The binder covered a surface formed by several β-strands and their adjoining loops on a bacterial LSM domain protein, where nonpolar side chains lay among polar and charged ones. The binder was a nanobody (VHH), and both chains were numbered sequentially, without an antibody numbering scheme. All structures and changes in binding were predicted by computation, and none was measured.

Target sequence: MSKQLWNYLRSRVQVVTSDGKVIKGFVTDFIDEMDNDEQDEITILIDNPSPDEPTEISLFESEIISIKAIS

Starting nanobody, the initial working design: EVQLVESGGGLVQPGGSLRLSCAASGFTVSDVHTGWFRQAPGQEREFVALISPGDGSTDYSDSAKGRFTISRDNAKNTVYLQMNSLKPEDTGVYFCAAFDPDDPDSSDGTYSYWGQGTQVTVSS

This is the structural model for those sequences.
């Protein structure tokens, strides 16, 4: 079932991933499944990252349990 | 000291029900994300259900949707997993885990605290 991830481009979101992680951040990029030969994909700039952690994460649609826009 | 203690596991027949409890100490359950995970022998640990801080919004894995319900009792500082319509595929050790959204070491959404687990066996 499509989550229509393109709607979240340039939005702040909270995402629950398929492995149960909760990520808050800003969606900086969207890649259509036709363009990457895989699945629709978003990139999220993570809020308040630790100095030794990644600042961005990319997620395929199948890795997302839920996504919602937040303020 | 933070502790999470799971209970309520057991042996049930297919189609049966169980309620798991996760009693928390050292923090307030309504301030953190609390999740249930499970692991069958020889398999990776997999996400089952999550209840979020504050309003208590819930999220479920595809395998849990429609059969399992996560809930929170703030007076008892306890999180529950009600499991209905159990299948042999649900067999495994069930772990409670907590993630404090304000902890800087958890900015990638990684859970910091885990219980020891409770065994659930669904077998005829």
């Amino acid at each position: 079932m499509s989550k229509q991830l393109w709607n979240y481009l340039r939005s702040r979101v909270q995402v629950v991933t398929s492995d149960g992680k909760v990520i808050k951040g800003f969606v900086t990029d969207f890649i259509d499944e036709m363009d990457n030969d895989e699945q629709d994909e978003i990139t999220i700039l993570i809020d308040n990252p630790s100095p030794d952690e990644p600042t961005e994460i990319s997620l395929f649609e199948s890795e997302i349990i839920s996504i919602k826009a937040i303020s | 000291e933070v502790q999470l203690v799971e209970s309520g596991g057991g042996l049930v027949q297919p189609g049966g029900s169980l309620r798991l409890s996760c009693a928390a100490s050292g923090f307030t359950v309504s301030d953190v994300h609390t999740g249930w995970f499970r692991q069958a022998p020889g398999q990776e640990r997999e996400f089952v259900a999550l209840i979020s801080p504050g309003d208590g919004s819930t999220d479920y894995s595809d395998s849990a949707k429609g059969r399992f319900t996560i809930s929170r009792d703030n007076a008892k500082n306890t999180v529950y997993l009600q499991m209905n319509s159990l299948k042999p595929e649900d067999t495994g050790v069930y772990f409670c885990a907590a993630f404090d959204p304000d902890d800087p070491d958890s900015s990638d959404g990684t859970y910091s605290y885990w219980g020891q687990g409770t065994q659930v066996t669904v077998s005829s």

The first design combined D108Y and Y111T in CDR3. D108 had rested against the like-charged target E53, while Y111 had lain on target G20 and hydrogen-bonded to its backbone. The pair was predicted to disfavor complex formation and was not kept. The variant could not be placed reliably on the target, leaving no contacts by which to judge either replacement.

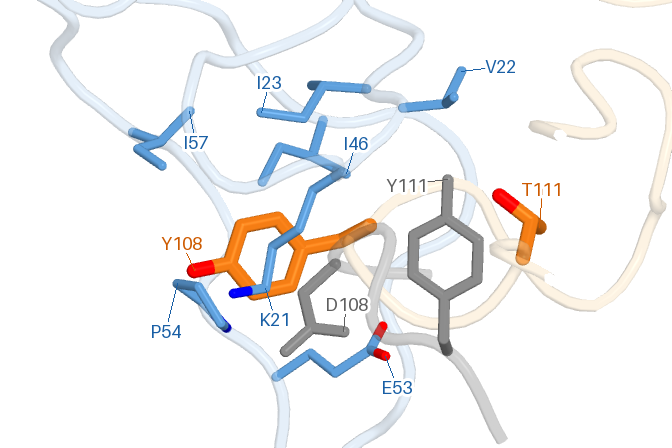
D108Y and Y111T near target K21, V22 and E53, with old side chains gray, new ones orange and target residues blue. Here and below, any dashes link polar atoms that lie close in one sampled model; only those that persist from model to model count as bonds in the text.

The next design paired D108Y with S52F in CDR2, where serine had only grazed target Q14. In terms of computed binding, these replacements made the nanobody superior to the working design, and both were carried forward. F52 packed against target Q14 and V16, and Y108 against target K21, I23, I46, E53 and P54. Binder S107 traded its hydrogen bond to target S50 for bonds to the backbones of K24 and D47. Added burial and relief of charge repulsion may both have helped, and the result cast suspicion on Y111T in the first design.

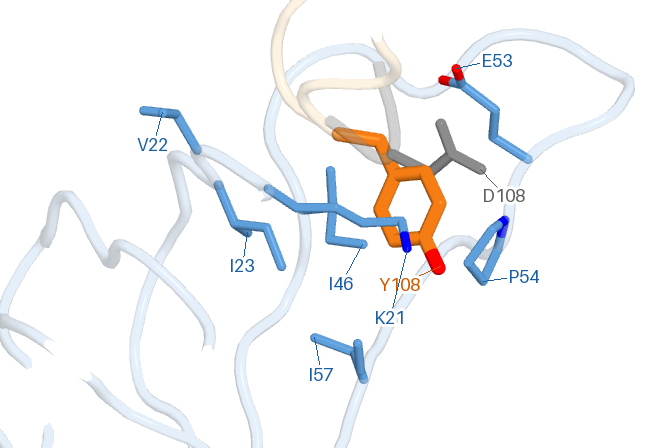
D108Y among target K21, I23, I46, E53 and P54.

L50T and Y108F altered a CDR2 leucine resting on target V16 and the tyrosine lying among target I23, I46 and E53. This variant was predicted to bind far worse and was dropped. T50 scarcely reached V16, F108 exchanged target I23 for I57, and binder Y111 lost its hydrogen bond to target G20. Poorer nonpolar cover of V16 was a plausible cause, although the missing tyrosine hydroxyl could also have mattered.

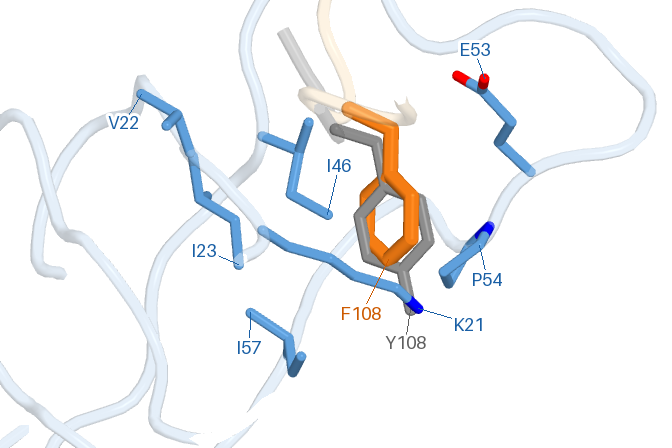
Y108F beside target K21, I23, I46, E53 and I57.

S107Y and Y108T moved the aromatic ring back one position in CDR3. S107 had bonded to target K24 and D47, and Y108 had covered the patch around target I23. The variant looked like neither a better nor a worse binder in the prediction, so the working design stood. Y107 took over target I23, I46 and E53, while T108 hydrogen-bonded to E53 and binder G109 lost its backbone bond to target V22. Apparently either position could supply a ring to this patch.

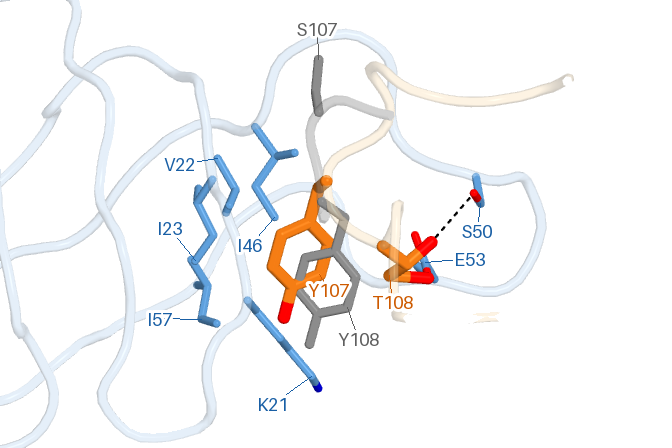
S107Y and Y108T with target I23, I46 and E53.

Y108F was then combined with P104K, changing the same tyrosine and a CDR3 proline that had brushed target N48. The combination was expected to disfavor complex formation strongly and was set aside. K104 made a backbone hydrogen bond to target S50. F108 kept target I23 and I46 and made a backbone bond to E53, but no longer packed on K21 or P54. Both Y108F designs thus hinted at a role for the hydroxyl, though neither isolated it.

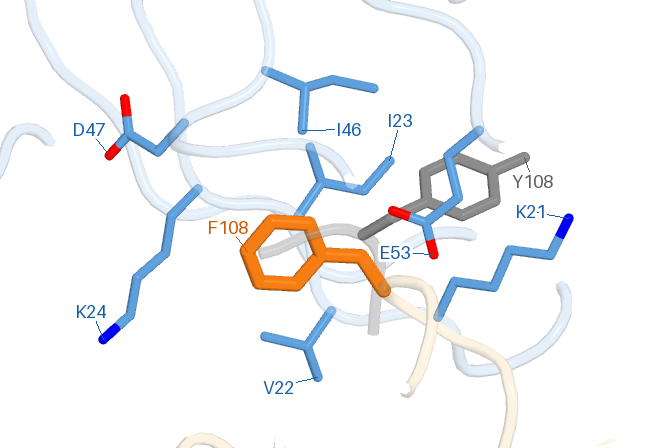
Y108F with target K21, I23, I46 and E53.

F99S and G109P changed CDR3 residues that had met target V22, the former through its ring and the latter through a backbone hydrogen bond. As modelled, they made the binder superior to the working design and were retained. S99 had no persistent contact, and P109, lacking an amide hydrogen to donate, only skimmed target E53. However, binder F52 now reached V22, binder D105 formed a salt bridge with target K24, and binder S107 shifted from target D47 toward I23. The benefit may therefore have come indirectly, from a resettled loop.

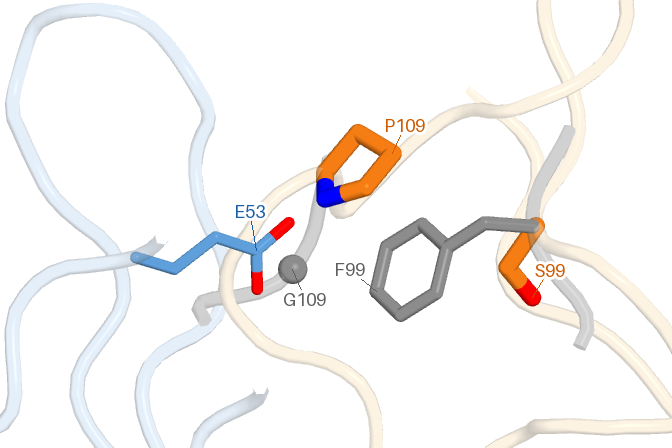
G109P and F99S with target E53, the old binder laid onto the new pose.

The following design carried H33E and Y111T. H33, in CDR1, had leaned on target V22, and Y111 had held target G20. The variant was predicted to bind much more weakly and was discarded. No dependable arrangement of the complex emerged. A carboxylate would be expected to suit a valine neighbor poorly, and threonine may have been too short to stand in for tyrosine.

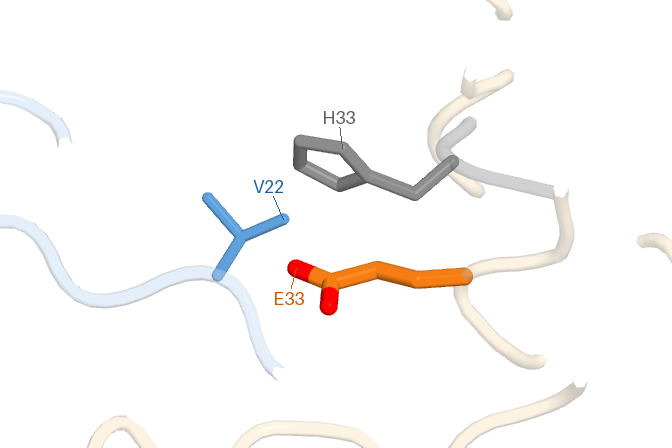
H33E beside target V22.

F52I and Y111Q removed the ring spanning target Q14, V16 and V22 together with the ring on target G20. As modelled, this variant looked like a far worse binder than the working design, which was kept. The variant's position on the target was uncertain. Flat aromatic faces may have fitted these strands better than branched or flexible side chains did.

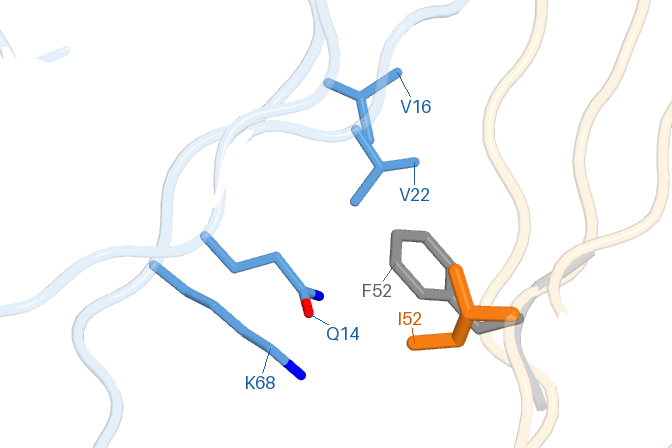
F52I near target Q14, V16 and V22, the variant laid onto the earlier design's pose.

S107D and T110L came next in CDR3. S107 had touched target I23 and bonded to the K24 backbone, while T110 had packed on target V22 and bonded to its backbone. The replacements were computed to disfavor complex formation by a wide margin and were not adopted. L110 made no lasting contact, and D107 lay against target K24 and I46, close to D47. Repulsion between the aspartates offered a reasonable explanation, perhaps compounded by the lost hold on V22.

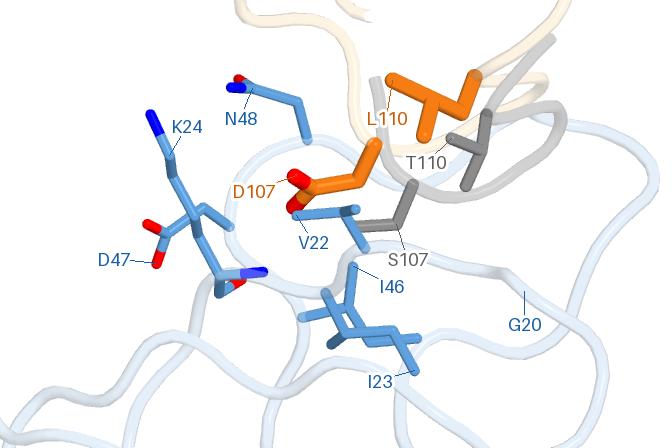
S107D and T110L with target V22, K24, I46 and D47.

In CDR2, L50Q replaced a leucine covering target V16 and V22, and D59S an aspartate that had packed on target V16 and I65 and hydrogen-bonded to S66. Together they left the nanobody greatly inferior to the working design in predicted binding, and neither was kept. The complex could not be modelled with confidence. These polar side chains may have shielded the valines poorly, and serine may have fallen short of S66.

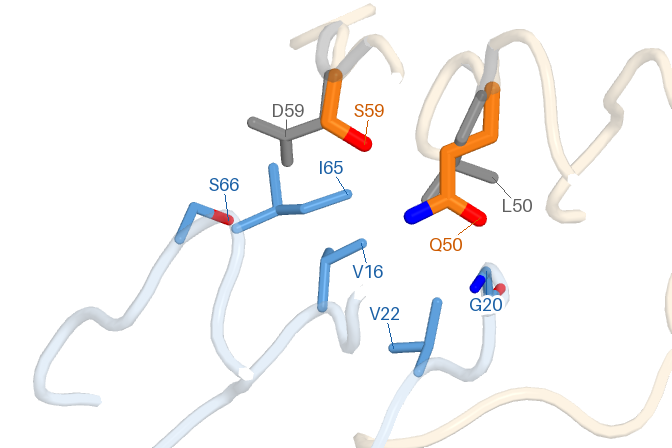
L50Q and D59S near target V16, V22, I65 and S66, the variant laid onto the earlier design's pose.

The same leucine and aspartate, both neighbors of target V16, were then changed by L50W and D59V. This variant was predicted to bind worse and was also left behind. W50 touched target V22 and bonded to the G20 backbone but left V16, which binder F47 now contacted. V59 preserved the packing without the hydrogen bond to target S66, and binder S107 and T110 lost their contacts with target I23 and V22, respectively. The bulky indole may have shifted the fit at the expense of CDR3.

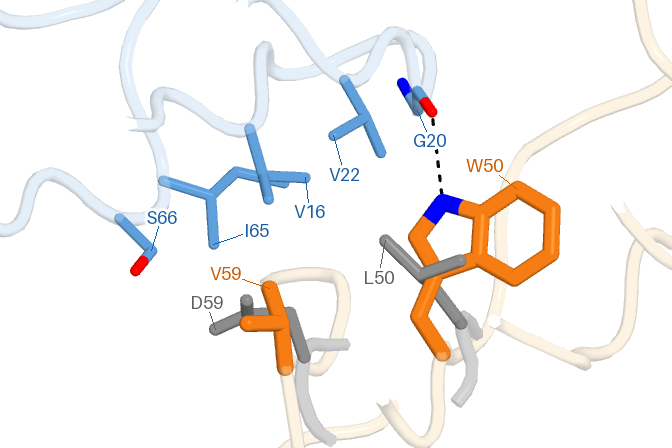
L50W and D59V with target V16, G20, V22, I65 and S66.

D59K reversed the charge beside target S66, while Y111A removed the ring from target G20. The variant looked like a much poorer binder in the prediction, and the working design was unchanged. As with every replacement of Y111, no trustworthy binding mode was found. That pattern suggested an anchoring role for the tyrosine, although it was never changed alone.

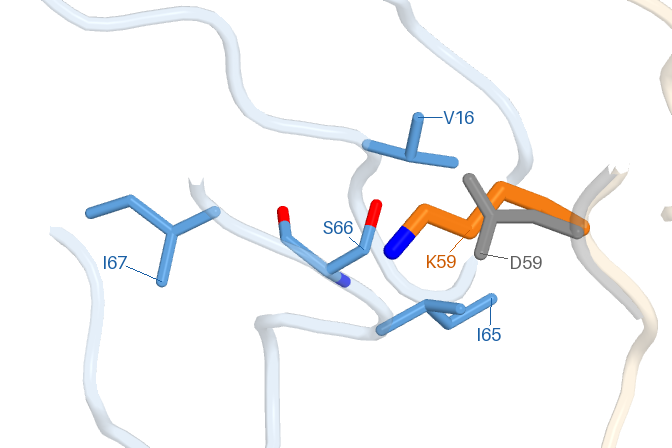
D59K near target V16, I65 and S66, the variant laid onto the earlier design's pose.

L50V and F52R altered the CDR2 side chains that had jointly covered target V16 and V22. They were expected to disfavor complex formation severely and were rejected. The placement of the nanobody was again unresolved, but a shorter side chain and a charged one would plausibly have broken up this nonpolar cluster.

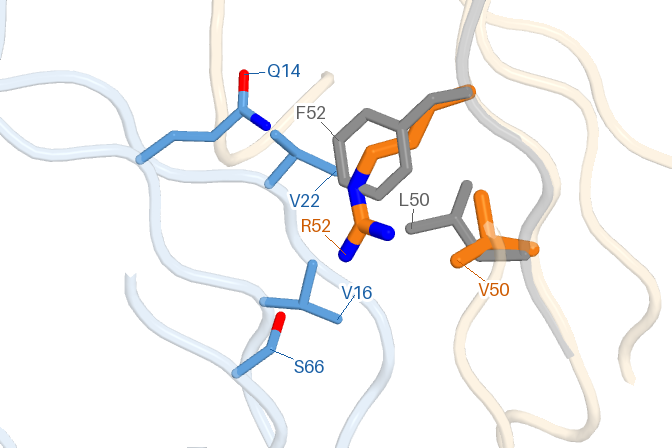
L50V and F52R near target Q14, V16 and V22, the variant laid onto the earlier design's pose.

S107N and T110F replaced the hydroxyl-bearing residues along target V22, I23 and K24. In computed binding, they put the nanobody on par with the working design, which stayed in place. F110 packed on target K21 and V22, whereas N107 made only glancing contacts and binder Y108 withdrew from target K21, I23 and I46. The packing gained may have roughly offset the packing lost.

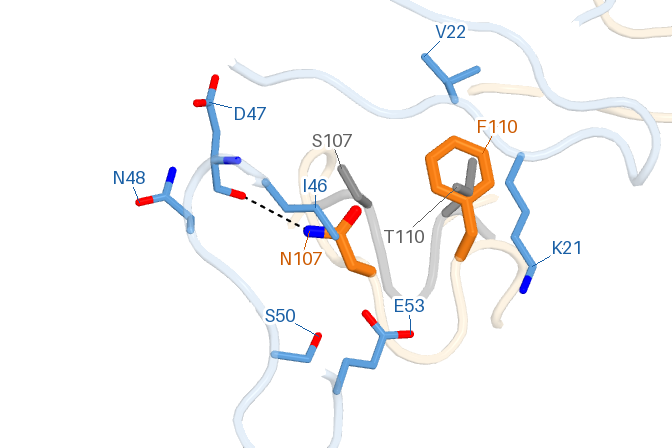
S107N and T110F with target K21, V22, I46, D47 and E53.

P109V and T110S changed the proline that had skimmed target E53 and the threonine bonded to target V22. The variant was predicted to bind better and became the working design. V109 packed on V22 and formed a backbone-to-backbone hydrogen bond with it, as binder S107 did with target K24, while S110 made no stable contact. Restoring an amide hydrogen at position 109 may have allowed strand-like pairing. This seemingly outweighed the loss of the binder's D105 salt bridge and the approach of its D103 to target E53.

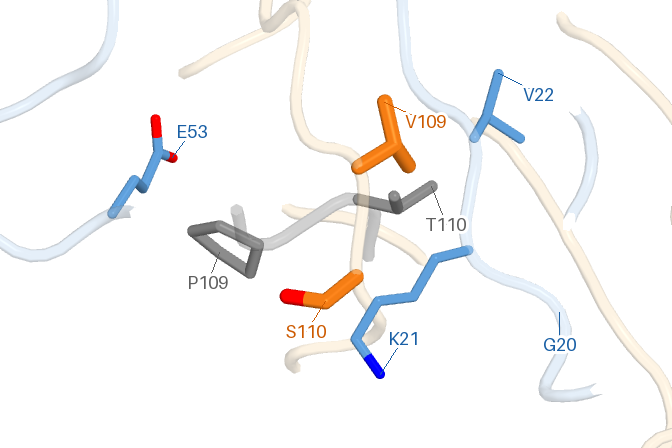
P109V and T110S beside target G20, K21, V22 and E53.

D103E and S106F modified CDR3 near target E53, where the aspartate had faced a like charge and the serine had made only slight contact. The variant looked like a worse binder than the working design when modelled, and was not retained. E103 had no consistent partner, F106 packed on target N48, S50 and P51, and binder D105 and S107 gained backbone bonds to N48. These seemingly favorable contacts did not explain the decline.

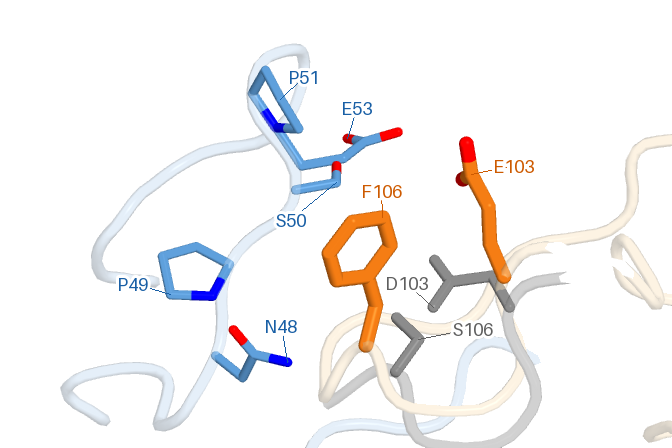
D103E and S106F with target N48, S50, P51 and E53.

The highest-ranked design carried S52F, F99S, D108Y, G109V and T110S relative to the starting nanobody, and was predicted to bind far better than it.

Final sequence: EVQLVESGGGLVQPGGSLRLSCAASGFTVSDVHTGWFRQAPGQEREFVALIFPGDGSTDYSDSAKGRFTISRDNAKNTVYLQMNSLKPEDTGVYFCAASDPDDPDSSYVSYSYWGQGTQVTVSS

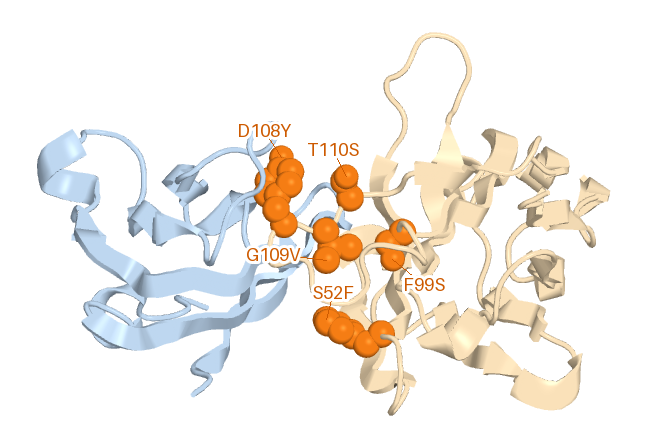
The whole final complex, with the target pale blue, the binder pale orange and side chains differing from the start shown as orange spheres.

Because replacements came in pairs, the preferences at single positions remained inferences. The predictions favored nonpolar cover over target V16 and V22, supplied by a leucine at binder position 50 and a phenylalanine at 52, with H33 alongside. Binder D59 added a hydrogen bond to target S66, framework F47 covered target S18, D19, G20 and I65, and binder Y111 held target G20. In CDR3, the predictions favored a tyrosine at 108 against target I23, I46 and E53, with a small neutral residue at 107 and a valine at 109 pairing their backbones with target K24 and V22. Serine sufficed at binder positions 99 and 110. The predictions disfavored designs that removed Y111 or D59, resized L50, exchanged F52, reduced Y108 to phenylalanine, or introduced a charge beside the target's valines or an acid beside its D47.